Q: How can a nanobody grip a largely helical surface where charged side chains, which favor water, lie among oily aromatic rings? That is the problem posed by this site on a group-specific protein from Bacillales.

Target: MIPANIKVQIDEKALKQYIHEQLEQQIQHECLLVDVIKLAILLSMSQRFIEEEFLQDPRVRQFEVRKNKKRWYWYKETTEVIKQIIEDEWNK

Starting nanobody: EVQLVESGGGLVQAGGSLGLSCSASGLISSYNIMGWYRQAPGKQREFVARINSGGYPYYADTVKGRFTISRDNAKNTVYLQMNSLKPEDTAVYYCSSLLSSGTFYWGQGTLVTVSS

A: It has to cover the rings while giving polar groups partners. Numbering runs sequentially along each chain, not by an antibody scheme. Initially, binder Ile33 and Leu98 rest against target Phe49, binder Asn52 and Ser53 hydrogen-bond to target Glu53, and binder Tyr37 hydrogen-bonds to target Arg48. All structures and effects here are a model's predictions, plausible but unconfirmed by experiment.

Q: What comes of mutating the binder's Tyr31 to Asn in CDR1 and Phe104 to Glu in CDR3?

A: The pair is predicted to boost binding. Asn31 keeps tyrosine's contact with target Trp90 and adds hydrogen bonds to target Asn91. Phe104 merely lay against target Arg48, whereas Glu104 forms a salt bridge with it. Binder Ser53 also gains a hydrogen bond to target Trp90. Either mutation could be responsible, and both enter the current lead.

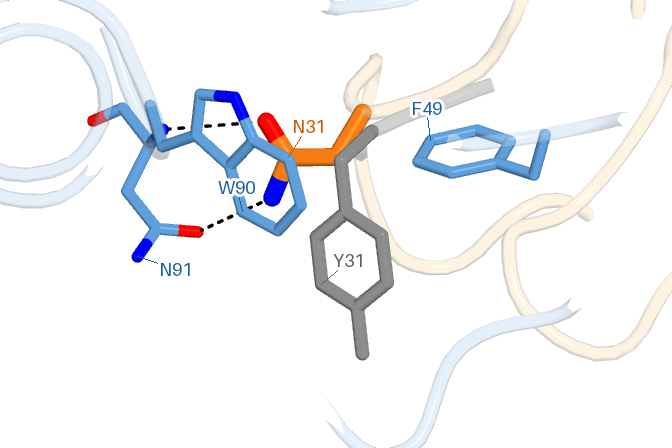
Tyr31 to Asn beside target Phe49, Trp90 and Asn91, with the old side chain gray, the new one orange and the target blue. Throughout, dashed lines are the polar contacts of just the one model drawn; the description keeps to bonds found in a majority of the models.

Q: And Leu98 to Trp with Glu104 to Arg, both in CDR3?

A: Predicted affinity decreases sharply, and the model cannot place the binder reliably. Leu98 fitted against target Arg48 and Phe49, where tryptophan may be too bulky, while Arg104 would put a positive charge opposite that same arginine.

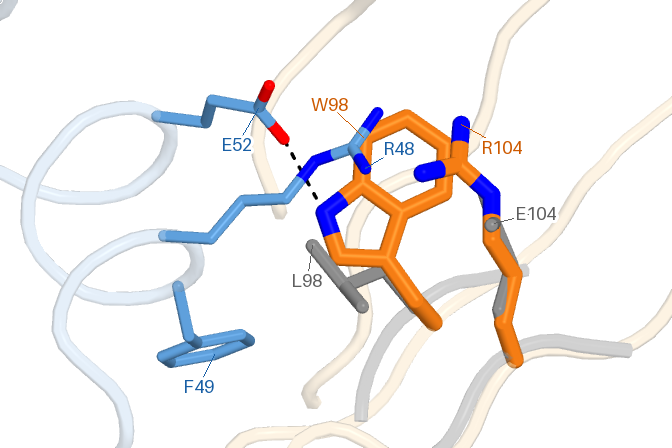
Leu98 to Trp and Glu104 to Arg, with target Arg48, Phe49 and Glu52.

Q: How about Ser100 to Leu in CDR3, with Glu104 to Tyr?

A: This design scores below the current lead, with no dependable pose. Ser100 touched target Met45 and Phe49 and made a backbone hydrogen bond with target Ser46. Leucine might disturb that fit, and tyrosine cannot preserve the salt bridge.

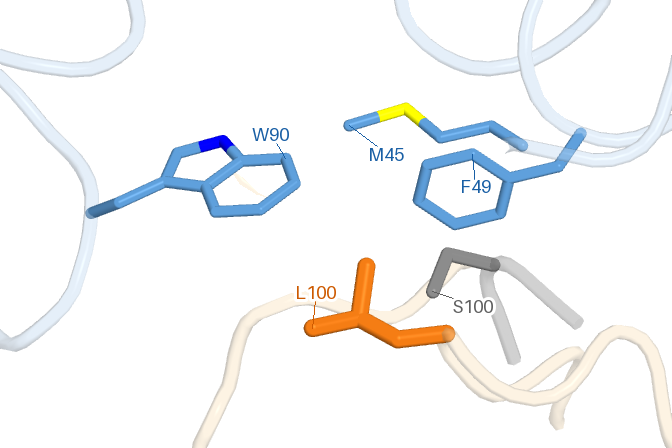
Ser100 to Leu, laid onto the earlier pose, near target Met45, Phe49 and Trp90.

Q: What about Arg50 to His and Tyr56 to Phe in CDR2?

A: A much weaker binder is expected, and its placement is uncertain. Arg50 lay against target Glu52, and Tyr56 against target Pro58. Shorter, mostly neutral histidine may suit the acidic neighbor less well, though losing tyrosine's hydroxyl could also matter.

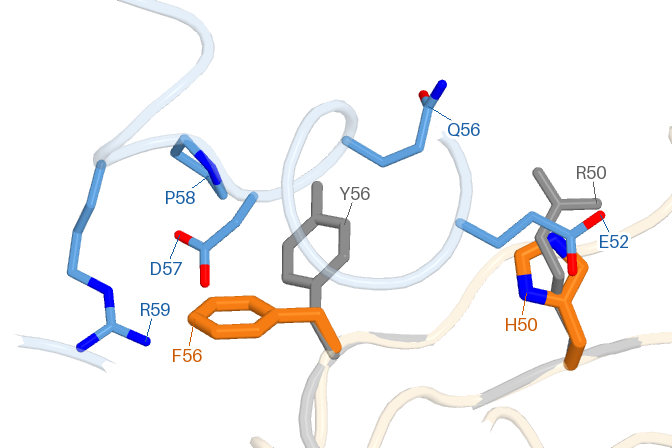
Arg50 to His and Tyr56 to Phe, laid onto the earlier pose, near target Glu52 and Pro58.

Q: What does Gly54 to Trp do in CDR2?

A: Predicted affinity increases greatly. Glycine only grazed target Glu53 and Glu89, while tryptophan lies against both, plus target Phe54, Asp57 and Ile85. Its broad ring probably fills vacant space and buries oily surface. Trp54 joins the current lead.

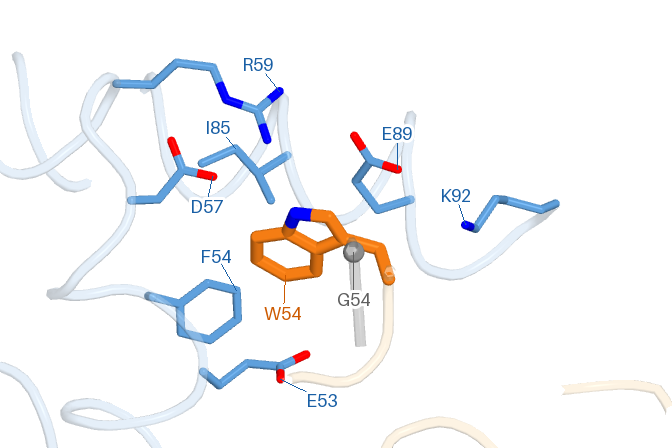
Gly54 to Trp among target Glu53, Phe54, Asp57, Ile85 and Glu89.

Q: And Tyr56 to Gln, with Gly102 to Tyr in CDR3?

A: Together they are predicted to be very harmful, leaving no trustworthy pose. Tyr56 had leaned on target Gln56 and Pro58, and Gly102 just brushed target Ser46. The loop may need glycine's flexibility, or glutamine may cover the surface poorly.

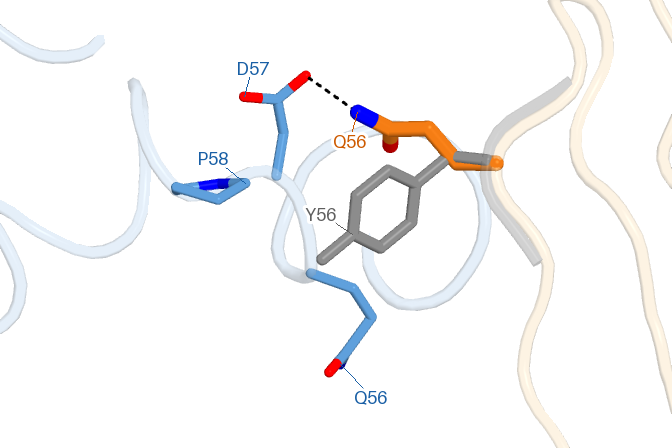
Tyr56 to Gln near target Gln56, Asp57 and Pro58.

Q: What if Asn52 in CDR2 becomes Asp?

A: That is predicted to diminish binding severely, and the pose becomes unclear. Asn52 hydrogen-bonded to the backbone of target Glu53. Aspartate has nearly the same shape, but lacks the amide hydrogen donor and brings negative charge to an acidic patch, both likely costs.

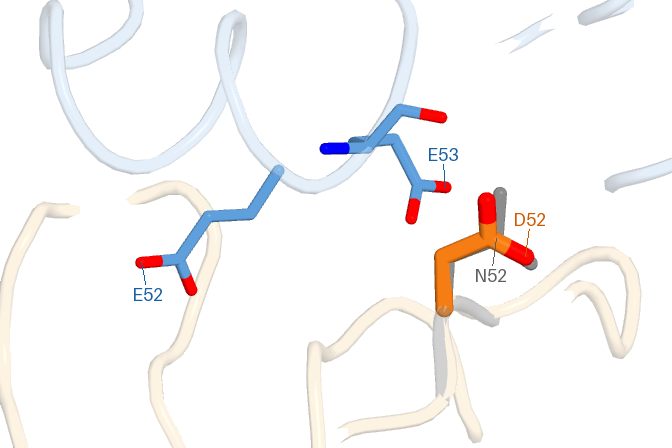
Asn52 to Asp, laid onto the earlier pose, beside target Glu52 and Glu53.

Q: How does Asn31 to Val fare with Leu99 to Gln in CDR3?

A: The pair is predicted to be harmless, but no improvement. Val31 still touches target Trp90, and residue 99 stays on the fringe of target Ser46 and Phe49. Binder Arg50 gains a salt bridge to target Glu52, without evident net benefit. Neither mutation is kept.

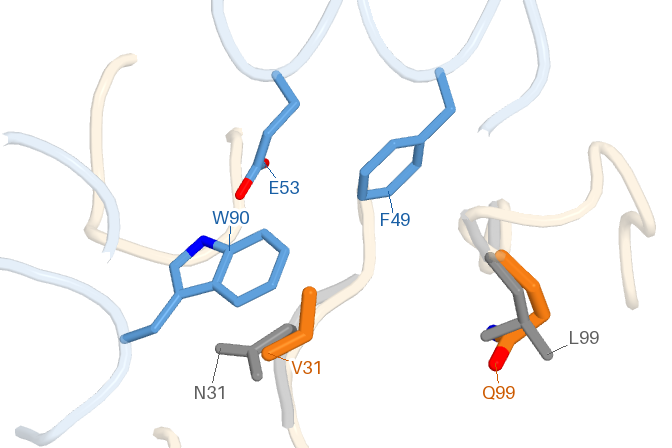
Asn31 to Val and Leu99 to Gln, with target Phe49, Glu53 and Trp90.

Q: And Tyr56 to Met with Ser100 to Pro?

A: This design is expected to be a stronger binder. Met56 rests on target Asp57 instead of target Gln56 and Pro58. Pro100 loses contact with target Met45 but retains target Phe49 and the backbone bond to target Ser46. Proline may stiffen the loop usefully, though the contacts offer no clear explanation. The current lead takes both mutations.

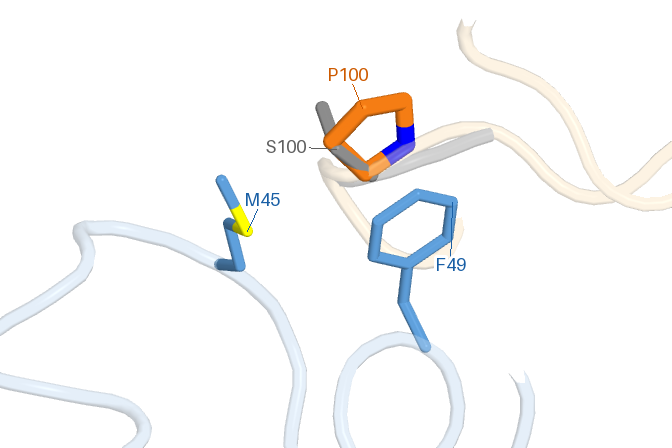
Ser100 to Pro beside target Met45 and Phe49.

Q: What follows from Trp54 to Ile and Glu104 to Tyr?

A: Predicted affinity decreases steeply. Of tryptophan's partners, isoleucine reaches only target Glu89. Tyr104 touches and hydrogen-bonds to target Arg48, but the charge pairing is gone. Both losses plausibly contribute, despite a new bond from binder Asn52 to the backbone of target Glu52.

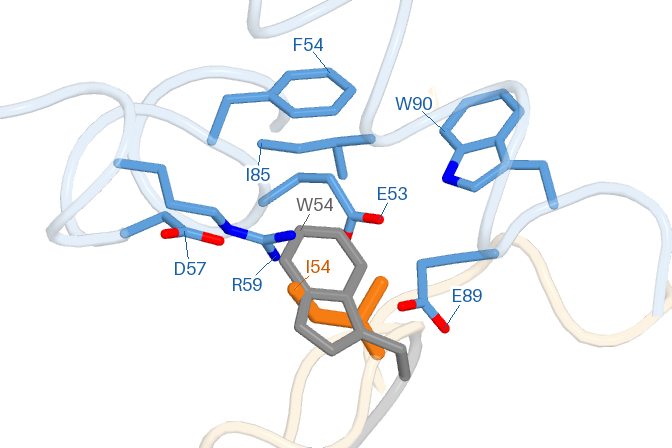
Trp54 to Ile, with target Glu53, Phe54, Asp57, Ile85 and Glu89.

Q: How about Ser53 to Arg in CDR2, with Ser101 to Leu in CDR3?

A: The design scores far below the current lead and has no settled pose. Ser53 hydrogen-bonded to target Glu53 and Trp90, while Ser101 scarcely met target Ser46. Arginine complements the nearby acids but may not fit where serine does. Leucine's share is unknown.

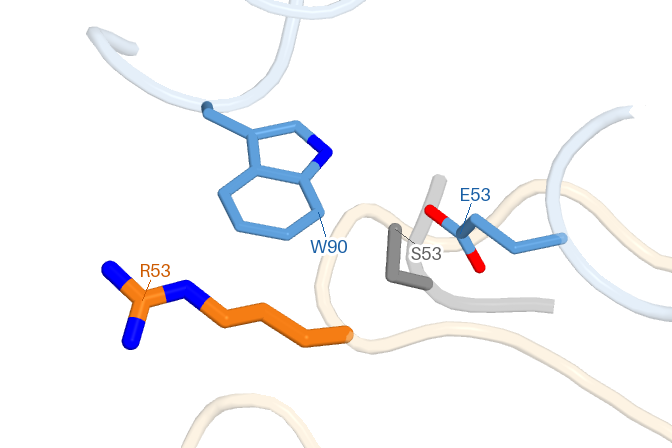
Ser53 to Arg beside target Glu53 and Trp90.

Q: And Asn52 to Phe with Ser53 to Asn?

A: These mutations are predicted to diminish binding greatly, with the binder's position left in doubt. Both original residues hydrogen-bonded to target Glu53. Phenylalanine's ring cannot do so, and asparagine may be too large to copy serine's geometry.

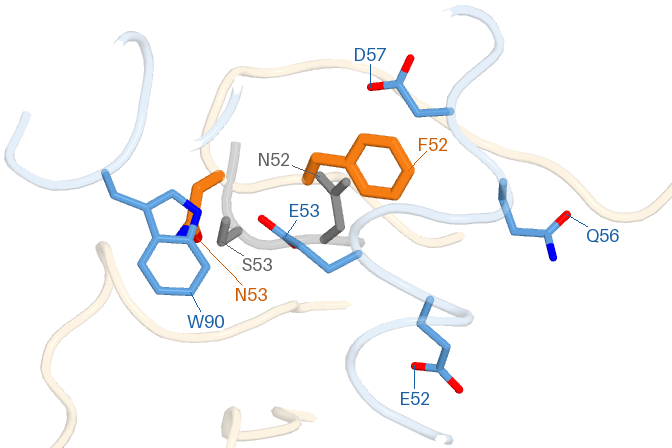
Asn52 to Phe and Ser53 to Asn, near target Glu52, Glu53 and Trp90.

Q: What about Ser30 to Asn in CDR1, with Ser53 to Phe?

A: A far weaker binder is expected. Residue 30 makes no lasting target contact either way, and Phe53 loses all of serine's. Binder Asn52 loses its bond to target Glu53, and binder Trp54 shifts from target Phe54 and Ile85 toward target Trp90. This suggests the bulky ring displaces CDR2.

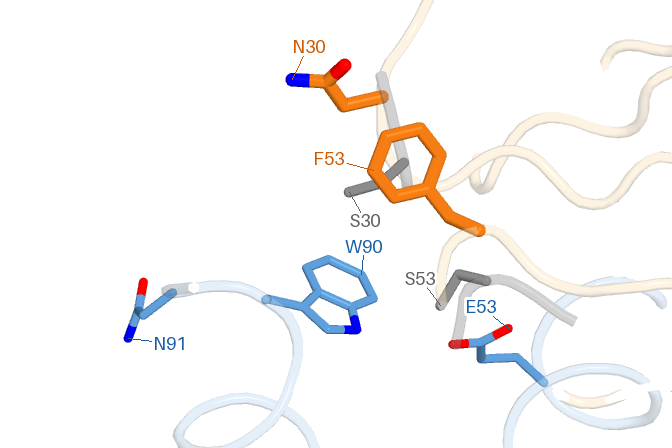
Ser53 to Phe and Ser30 to Asn, with target Glu53, Trp90 and Asn91.

Q: What does Asn31 to Leu do alone?

A: Predicted affinity is essentially unchanged. Leucine keeps contact with target Trp90 and adds target Phe49. Target Trp90 also gains contact with binder Trp54 but loses its hydrogen bond to binder Ser53, so the changes may cancel. Asn31 stays.

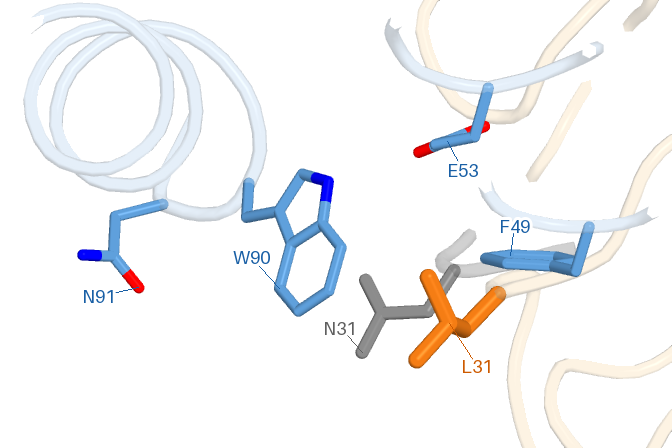
Asn31 to Leu near target Phe49, Trp90 and Asn91.

Q: And Leu99 to Ile?

A: It scores about level with the current lead and is not adopted. Both side chains only skim target Phe49, so their branching probably matters little.

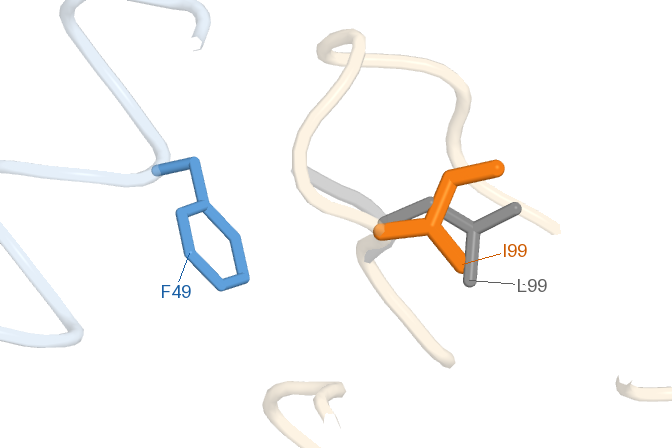
Leu99 to Ile beside target Phe49.

Q: What happens with Asn52 to Leu?

A: It is predicted to be harmful. Leucine still touches target Glu53 but cannot hydrogen-bond to its backbone, and binder Ser53 loses its bonds to target Glu53 and Trp90. Binder Tyr58 newly meets target Gln56, apparently too little compensation. Asparagine's amide seems to organize this network.

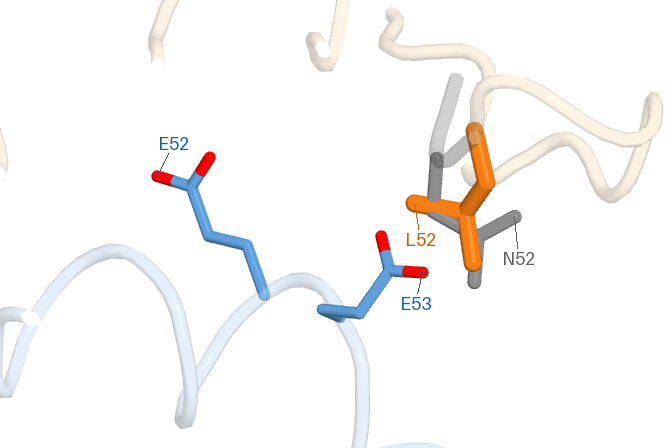
Asn52 to Leu beside target Glu52 and Glu53.

Q: Which design is best overall?

A: The one carrying Asn31, Trp54, Met56, Pro100 and Glu104. It has a confidently modelled interface and is expected to bind far more strongly than the start.

Final nanobody: EVQLVESGGGLVQAGGSLGLSCSASGLISSNNIMGWYRQAPGKQREFVARINSWGMPYYADTVKGRFTISRDNAKNTVYLQMNSLKPEDTAVYYCSSLLPSGTEYWGQGTLVTVSS

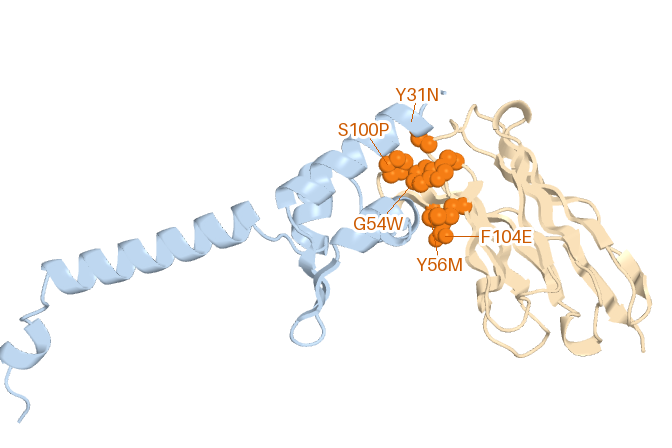
The whole final complex, with the target pale blue, the binder pale orange and side chains that differ from the start as orange spheres.

Q: So what does this target want from a binder?

A: The predictions favor a broad aromatic side chain at binder position 54, reaching target Phe54 and Ile85, and a neutral amide at 52 with a small hydroxyl at 53, both bonding to target Glu53. They also favor an acid at 104 facing target Arg48, and Met56 with Pro100, although none of these three is tested alone. Binder Ile33, Leu98 and Pro100 cover target Phe49, while binder positions 31 and 99 tolerate some variety.

The predictions argue against an acidic or oily side chain at binder position 52 and, less firmly because those mutations come in pairs, against bulk at 53 or 98, a smaller residue at 54, or giving up the charge at 50 or 104.